The target was gamma-glutamylcyclotransferase from Nitrospinota.

Target sequence: MPDKISWFAYDEMMNPEVMKEKGLEYYDLFCVTLSAFSVKFNKIPLDNGGLENLGLANIVPTESNLGMMDGILYEMDVKFLPILDEMHHVPDEYIRKKMRFTKHDFNFVNAYTYVAQKHRTQDGLLPSKETMKKIKACRRNLSMLYFCRMMNTPTVGGK

Starting minibinder sequence: MSKLKPGDIAIAFDPETGEDVGLAAVNADGTVRALADVSVTLKPGQELVLETADENGRIIEVRAVIEVVKKVKKDDVTVFEVTLRIL

Here is the predicted structure of the unmutated complex.
């Protein structure tokens, strides 16, 4: 029997069309909540493509251990785990962690996610307009509350 | 009529402190519950505010009162399960 994994996405990969473009398959997806963390676009990219101050998504603990963020949990074949690691350049750029998430029926689920190496982060970075467009396009997959909280994220090159 | 419907998700917070208390949800039977960390002090009769979004995507606040606080164990974690009544 092939093993399955769960992976929590919090960047443009929450968009199933982005998953399709990257050749990633999944059995199911659903929105989950992560307590005491927030998304921050502070990851220094390996290649900014000429965009000054471009940041990739990361998750960081909140200062008070209060706060909540949503993302998409994908249930996938375990064969994709090495592929996800390579996409995140584990371990030089991100570290894979297993964390506990809350499903919206109040059951818990453990899943892998990726957290940027601290030395690969920088304050003041912003996501691209393309990244935020892809996140906004997955409105139906996110809770409406989280989508509304994300709507005003500034981007590189102005708003 | 309640502005909440089954499946809706909200963040519950204490209006006196402004701190988030937990994740609230509307169950299929219409009951409203929240899940909170056991470090949070919660009492029956205490008022919370639920921050959520309406069907048009507008952020709204809904008032609720705690009716029951129950300590429950889910997997290896102990949490408060809170029953709320919408005001």
């Amino acid at each position: 029997m092939p093993d399955k994994i769960s992976w929590f996405a919090y960047d443009e990969m929450m968009n199933p069309e982005v998953m399709k473009e990257k050749g990633l398959e999944y059995y199911d997806l659903f929105c989950v909540t992560l307590s005491a963390f927030s998304v921050k676009f502070n990851k220094i990219p390996l290649d900014n493509g000429g965009l000054e101050n471009l940041g990739l998504a990361n998750i960081v603990p909140t200062e008070s251990n209060l706060g909540m963020m949503d993302g998409i949990l994908y249930e996938m074949d375990v064969k994709f785990l090495p592929i996800l690691d390579e996409m995140h350049h584990v371990p030089d750029e991100y570290i894979r962690k297993k964390m506990r998430f809350t499903k919206h029926d109040f059951n818990f689920v453990n899943a892998y996610t990726y957290v940027a190496q601290k030395h690969r982060t920088q304050d003041g970075l912003l996501p691209s307009k393309e990244t935020m467009k892809k996140i906004k396009a997955c409105r139906r997959n996110l809770s409406m509350l989280y989508f509304c909280r994300m709507m005003n994220t500034p981007t590189v090159g102005g708003k | 009529m309640s502005k909440l419907k089954p499946g809706d998700i909200a963040i519950a917070f204490d209006p006196e402190t402004g701190e988030d208390v937990g994740l609230a949800a509307v169950n299929a039977d219409g009951t409203v519950r929240a899940l909170a960390d056991v470090s949070v002090t919660l009492k029956p009769g205490q008022e919370l505010v639920l921050e959520t979004a309406d069907e048009n995507g507008r952020i709204i606040e809904v008032r609720a009162v705690i009716e029951v606080v129950k300590k429950v164990k889910k997997d290896d974690v102990t949490v408060f399960e809170v029953t709320l009544r919408i005001l």

Nothing was measured in the lab: every structure and every effect described here is a computational prediction.

The first step, L23F/E51T, weakened predicted binding, and the starting design remained the incumbent. Binder L23, on strand 2, had rested against target T33, M68, T102 and F106, while E51, on strand 4, had touched target L145 and formed a salt bridge with R149. The variant could not be placed reliably on the target, and neither substitution could be blamed separately.

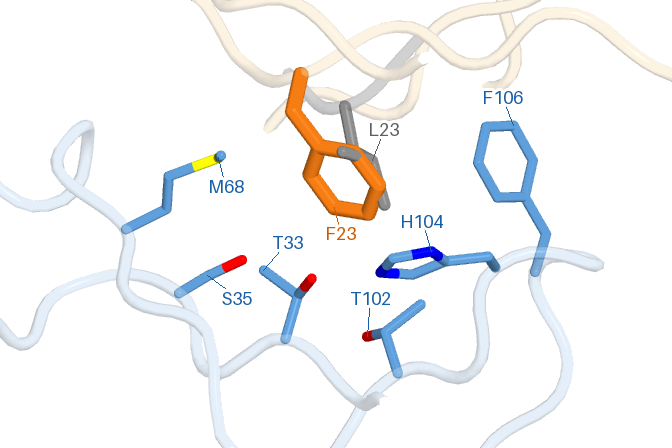
Binder L23F with target T33, M68, T102 and F106, showing the old side chain in gray, the new one in orange and target residues in blue. Here and below, any dashes link polar atoms that lie close in one sampled model; only those that persist from model to model count as bonds in the text.

F13Q/A25R made predicted binding much stronger and became the incumbent. On binder strand 2, R25 kept the alanine's contact with target F106 and added a hydrogen bond to the H104 backbone. On strand 1, Q13 only grazed target R149, where F13 had made no consistent contact. Binder D20 also gained hydrogen bonds to the backbone of target G67 and M68 and packed against M68, which binder L23 no longer reached. The new hydrogen bonds plausibly helped, although the two substitutions were not separated.

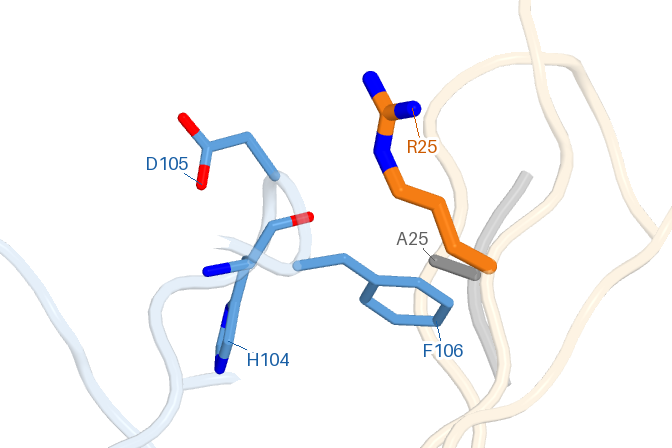
Binder A25R beside target H104, D105 and F106.

E55K left predicted binding about the same and was not kept. The backbone of this binder loop residue had hydrogen-bonded to target R139, whereas the lysine only brushed R139 and M144. Binder L23 also lost target T33. Neither lost contact appeared essential.

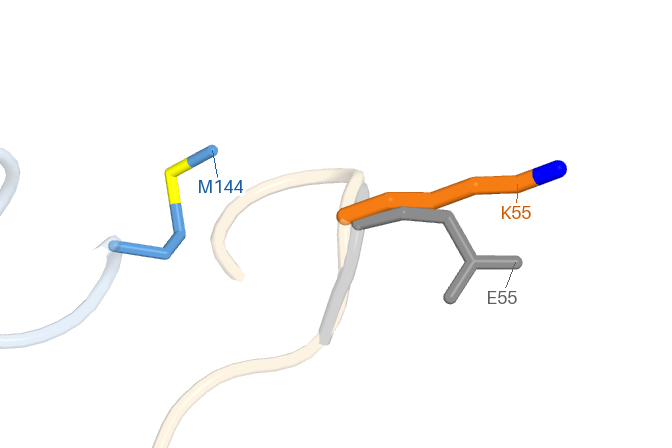
Binder E55K near target M144.

With D20T, predicted binding was much weaker than for the incumbent. In its binder loop, D20 had packed against target G67 and M68, hydrogen-bonded to the backbone of both and formed a salt bridge with R149. Threonine retained only the packing. Nearby, binder V21 lost target L66, and binder L23 exchanged target T102 for M68. An uncharged, branched side chain probably could not sustain the polar network organized around the aspartate.

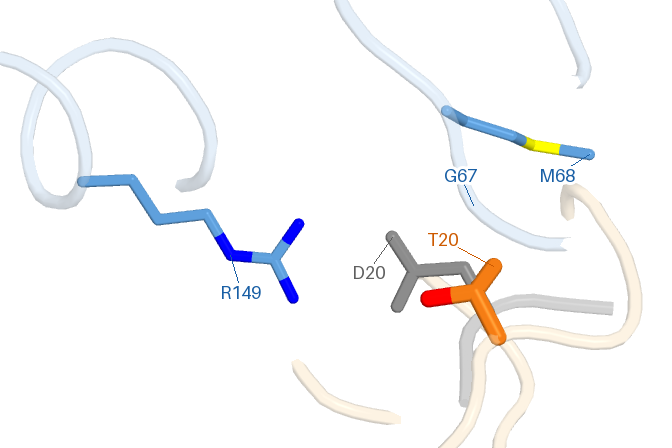
Binder D20T with target G67, M68 and R149.

The strand 2 pair V21A/A24L weakened predicted binding and was dropped. Shortening binder V21 reduced its packing on target L66 to marginal contact with L66 and M68, while position 24 stayed at the fringe of target F106. Binder D20 lost its hydrogen bond to target M68, and binder L35 lost target F108. New contacts from binder D37 to target T102 and F106, and from binder I59 to target L145, evidently did not compensate.

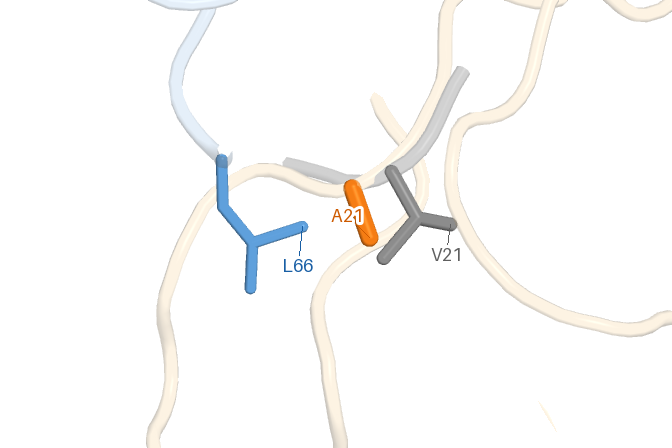
Binder V21A next to target L66.

K74W gave weaker predicted binding, leaving the incumbent in place. On binder strand 5, the lysine had lain against target F108, and the tryptophan reached both F106 and F108. The contacts did not explain the decline, but they showed that adding an aromatic ring beside an aromatic patch need not help.

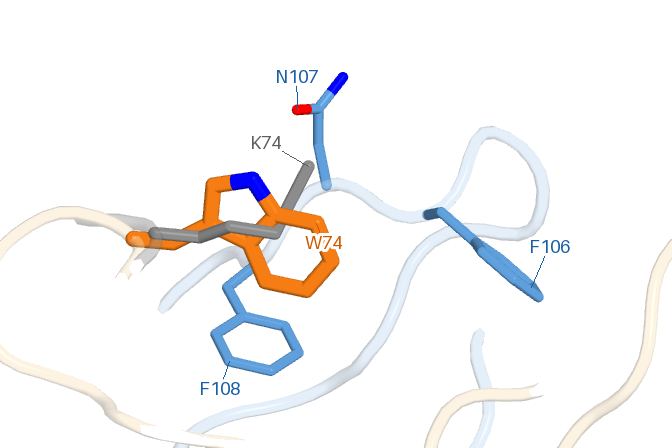
Binder K74W with target F106, N107 and F108.

Predicted binding became much weaker with E19R/D20N, which was discarded. Binder E19 had packed on target L66, whereas R19 only skimmed S64 and L66. Binder N20 lost the aspartate's links to target G67, M68 and R149, instead touching N65 and L66 and hydrogen-bonding to their backbone. Binder V21 and E51 also lost target L66 and L145, respectively. Asparagine resembles aspartate in shape but lacks its charge, so the result suggested a need for the carboxylate, although E19R may have contributed.

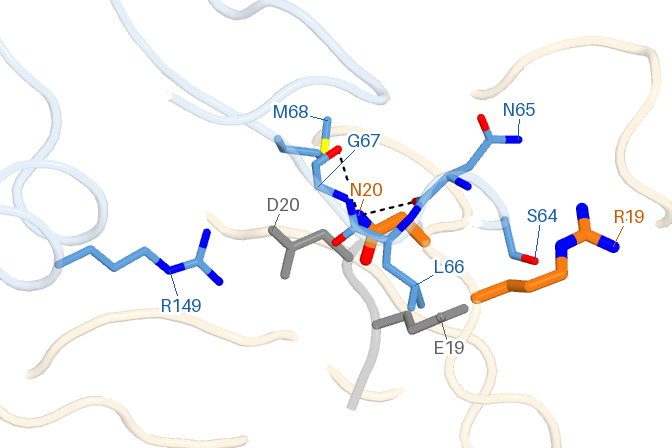
Binder E19R/D20N with target S64, N65, L66, G67, M68 and R149.

G57K made no appreciable difference to predicted binding and was not adopted. The glycine, on binder strand 5, had scarcely reached target M144 and C148. Lysine packed against the target's helical residues F147, C148 and M151, but brought its positive charge close to R139. The added packing and the repulsion may have cancelled.

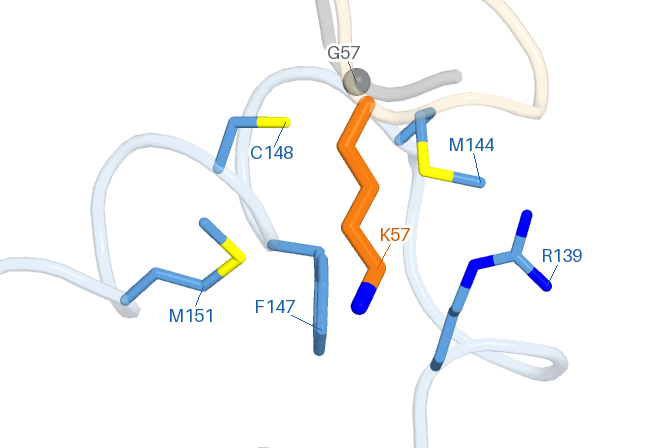
Binder G57K among target R139, M144, F147, C148 and M151.

D20W/G57M greatly weakened predicted binding, and the incumbent stood. Binder W20 touched only target L66, giving up all of the aspartate's interactions, and binder V21 lost its own contact with that leucine. Binder M57, meanwhile, packed against target R139, F147, C148 and M151. Given the result for D20T, losing D20 was the likely cause, and any effect of the methionine remained unresolved.

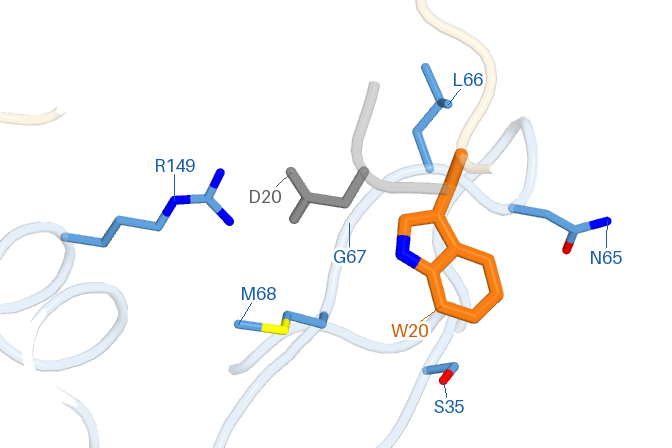
Binder D20W with target N65, L66, G67, M68 and R149.

After L35I, predicted binding was essentially unchanged, and leucine was retained. On binder strand 3, L35 had contacted target F106 and F108, while isoleucine reached only F106. Binder L23 also lost target T33. The position seemed to accept either aliphatic shape, with or without the second ring contact.

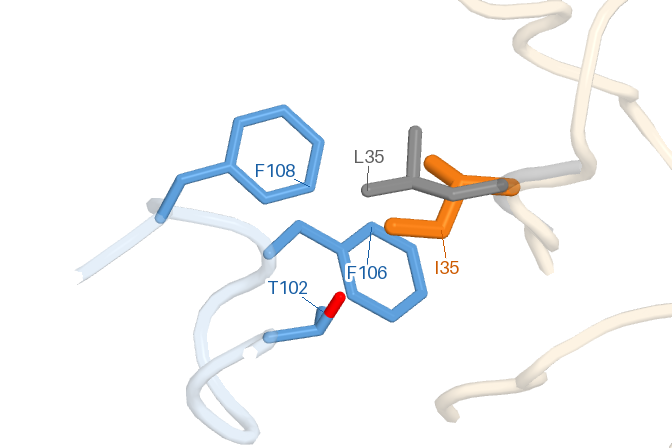
Binder L35I beside target T102, F106 and F108.

G57E strengthened predicted binding and joined F13Q/A25R in the incumbent. Where glycine had offered almost no contact, binder E57 packed against target R139, F147 and C148 and formed a salt bridge with R139. Lysine had covered much of the same surface without benefit, so the complementary charge was the likeliest source of the gain. Glutamate can serve both purposes, laying its methylene groups on a nonpolar surface while its tip pairs with an arginine.

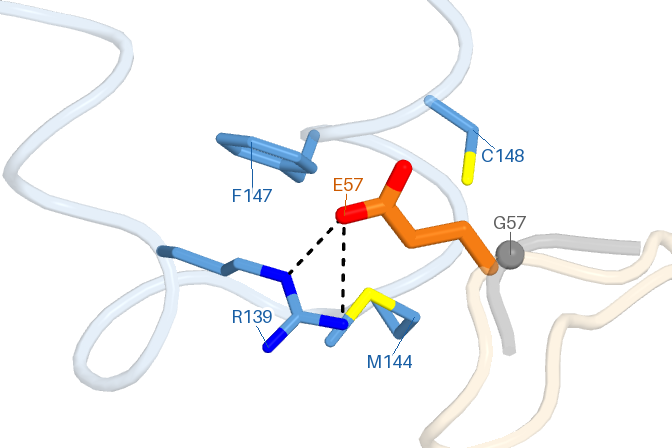
Binder G57E with target R139, M144, F147 and C148.

Against this incumbent, D54V had weaker predicted binding and was rejected. At this site on binder strand 4, both residues made only glancing contact with target M144. Binder A53 and I59 gained packing on target L145, but binder E55 lost its backbone hydrogen bond to target R139, and binder E57 lost target C148. The effect was probably indirect, perhaps because aspartate supported the adjoining turn in a way that valine could not.

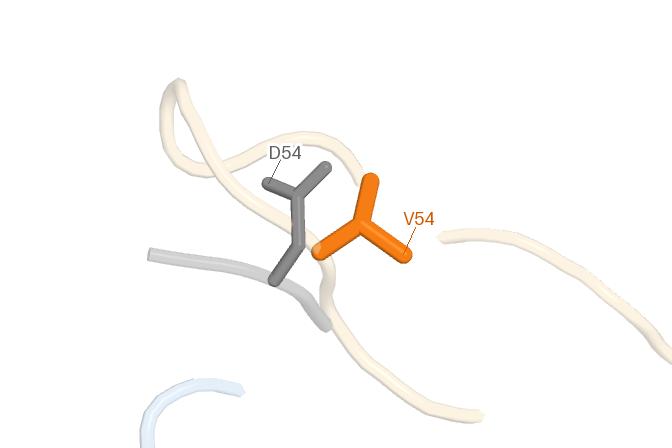
Binder D54V, with no target residue near enough to be drawn.

N56Q had little effect on predicted binding and was not carried forward. In this binder loop, asparagine had only grazed target R139, and glutamine made no lasting contact. This was consistent with a conservative exchange at the edge of the interface.

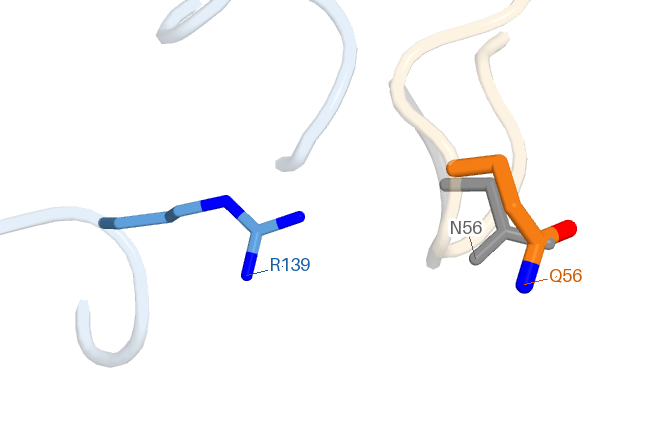
Binder N56Q near target R139.

A24L on its own made predicted binding much weaker and was set aside. Neither side chain made more than slight contact with target F106. Elsewhere, binder L35, E55 and E57 lost their respective contacts with target F108, R139 and C148, while binder E19 gained a hydrogen bond to target S64 and binder I59 reached target L145. Such scattered changes suggested that the larger residue disturbed the binder's own packing or its seating on the target. A24L may therefore also have contributed to the decline with V21A/A24L.

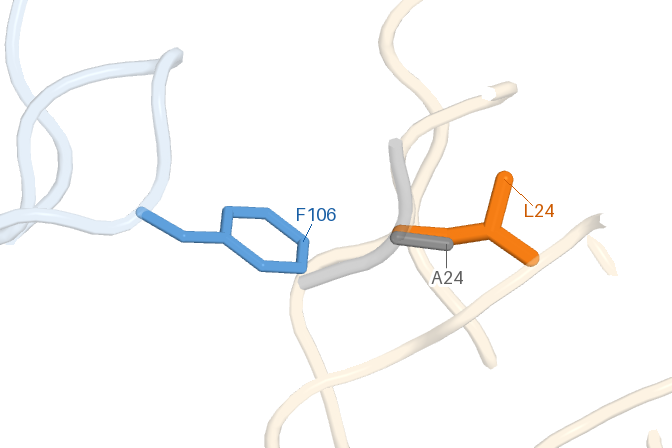
Binder A24L beside target F106.

Predicted binding was stronger with I11A, which entered the incumbent. On binder strand 1, I11 had touched target M68 and L145, and alanine kept only M68. However, binder L23 regained target M68, and binder E19 formed a hydrogen bond with target S64. The smaller side chain may have let neighboring residues settle more favorably against the target.

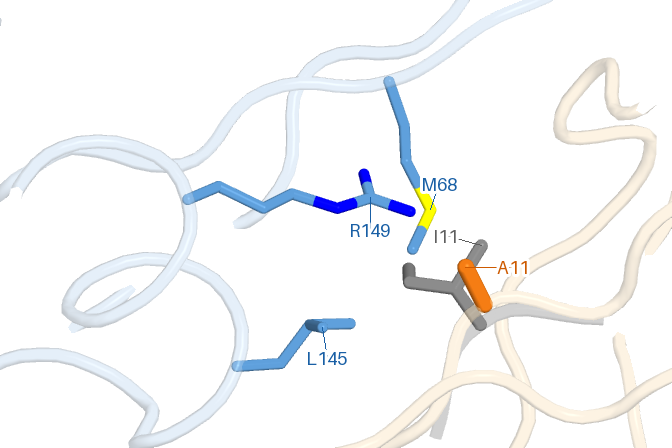
Binder I11A with target M68, L145 and R149.

The reversion E57G weakened predicted binding, so glutamate stayed. Removing the binder side chain abolished the salt bridge with target R139 and the packing on R139, F147 and C148, leaving faint contact with M144 and C148. The glutamate's contribution thus appeared to hold with alanine at binder position 11 as well.

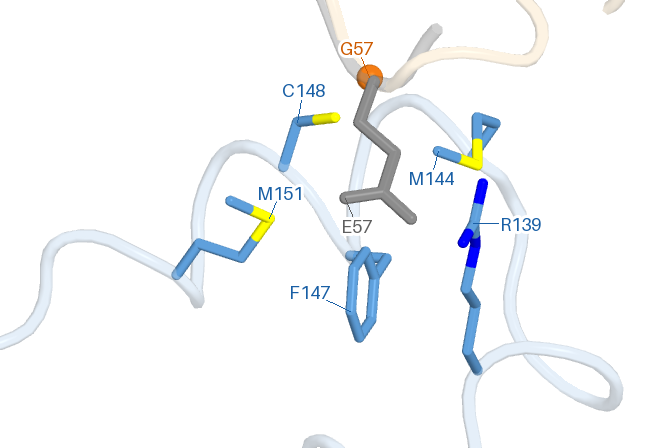
Binder E57G among target R139, M144, F147, C148 and M151.

I9K led to weaker predicted binding and was not kept. On binder strand 1, I9 had packed against target H104 and S143, but lysine retained only H104. Binder A11 and I59 also lost target M68 and C148, respectively. A compact hydrophobic side chain probably fitted between these two target loops better than a flexible, charged one.

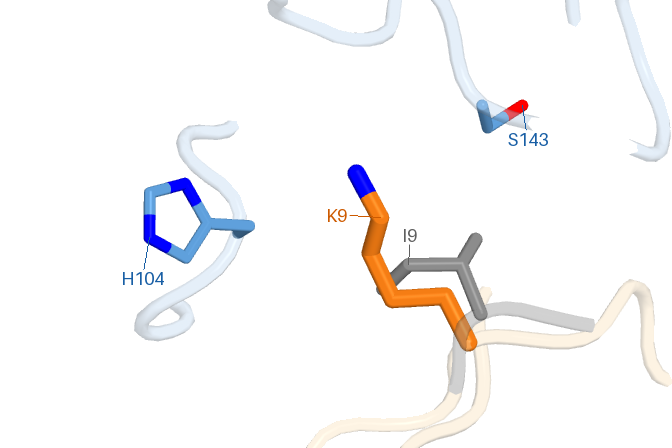
Binder I9K with target H104 and S143.

R25K/E51A left predicted binding about level, and the incumbent was retained. Like arginine, binder K25 hydrogen-bonded to the backbone of target H104 and lay against F106. Binder A51 lost the salt bridge with target R149 and most of the contact with L145, while binder R33 gained packing on target F106. That salt bridge therefore seemed dispensable, unless the other changes offset its loss. Binder A11 and I59 lost the same contacts as with I9K, suggesting that those losses alone had not caused the earlier decline.

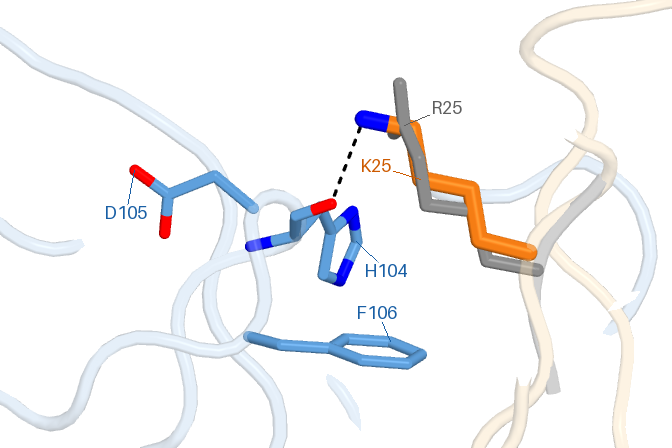
Binder R25K beside target H104, D105 and F106.

The best design in the series carried I11A/F13Q/A25R/G57E. Its interface was modelled with confidence, and its predicted binding was much stronger than that of the starting design.

Final sequence: MSKLKPGDIAAAQDPETGEDVGLARVNADGTVRALADVSVTLKPGQELVLETADENERIIEVRAVIEVVKKVKKDDVTVFEVTLRIL

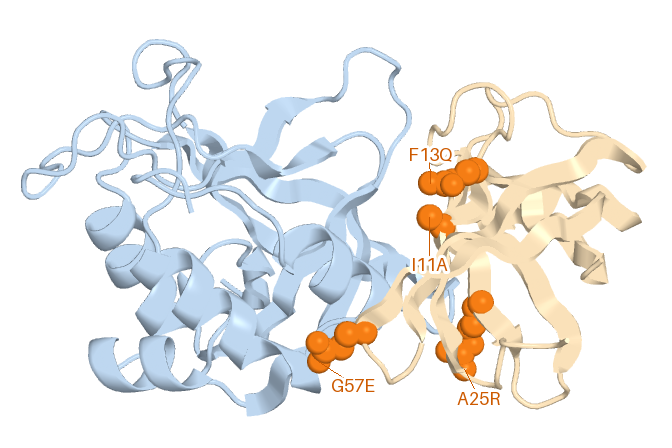
The final complex, with the target in pale blue, the binder in pale orange and the side chains that differ from the start as orange spheres.

Overall, the predictions favored a binder that combined specific polar anchors with moderately sized hydrophobic side chains. The clearest requirement was aspartate at binder position 20, which paired backbone to backbone with target G67, packed against M68 and formed a salt bridge with R149. Every variant lacking it had much weaker predicted binding. Glutamate was favored at binder position 57, where it covered target F147 and C148 while matching the charge of R139. At binder position 25, a long basic side chain, arginine or apparently lysine, could lie along target F106 and reach the H104 backbone, although arginine's benefit was seen only together with F13Q.

Around these anchors, the predictions favored isoleucine over lysine at binder position 9 and small side chains at positions 11 and 24. In the best design, binder L23 lay against target T33, M68, T102 and F106, while binder L35, K74, V77 and V79 gathered around target F108, though the two valines were never varied. Binder positions 35, 55 and 56 tolerated the substitutions tried. The changes to avoid, according to the predictions, were replacing binder D20, putting leucine at 24, valine at 54 or tryptophan at 74, and combining L23F with E51T. Extra bulk alone did not reliably strengthen predicted binding, which appeared to depend more on fit and on well-placed charges and hydrogen bonds.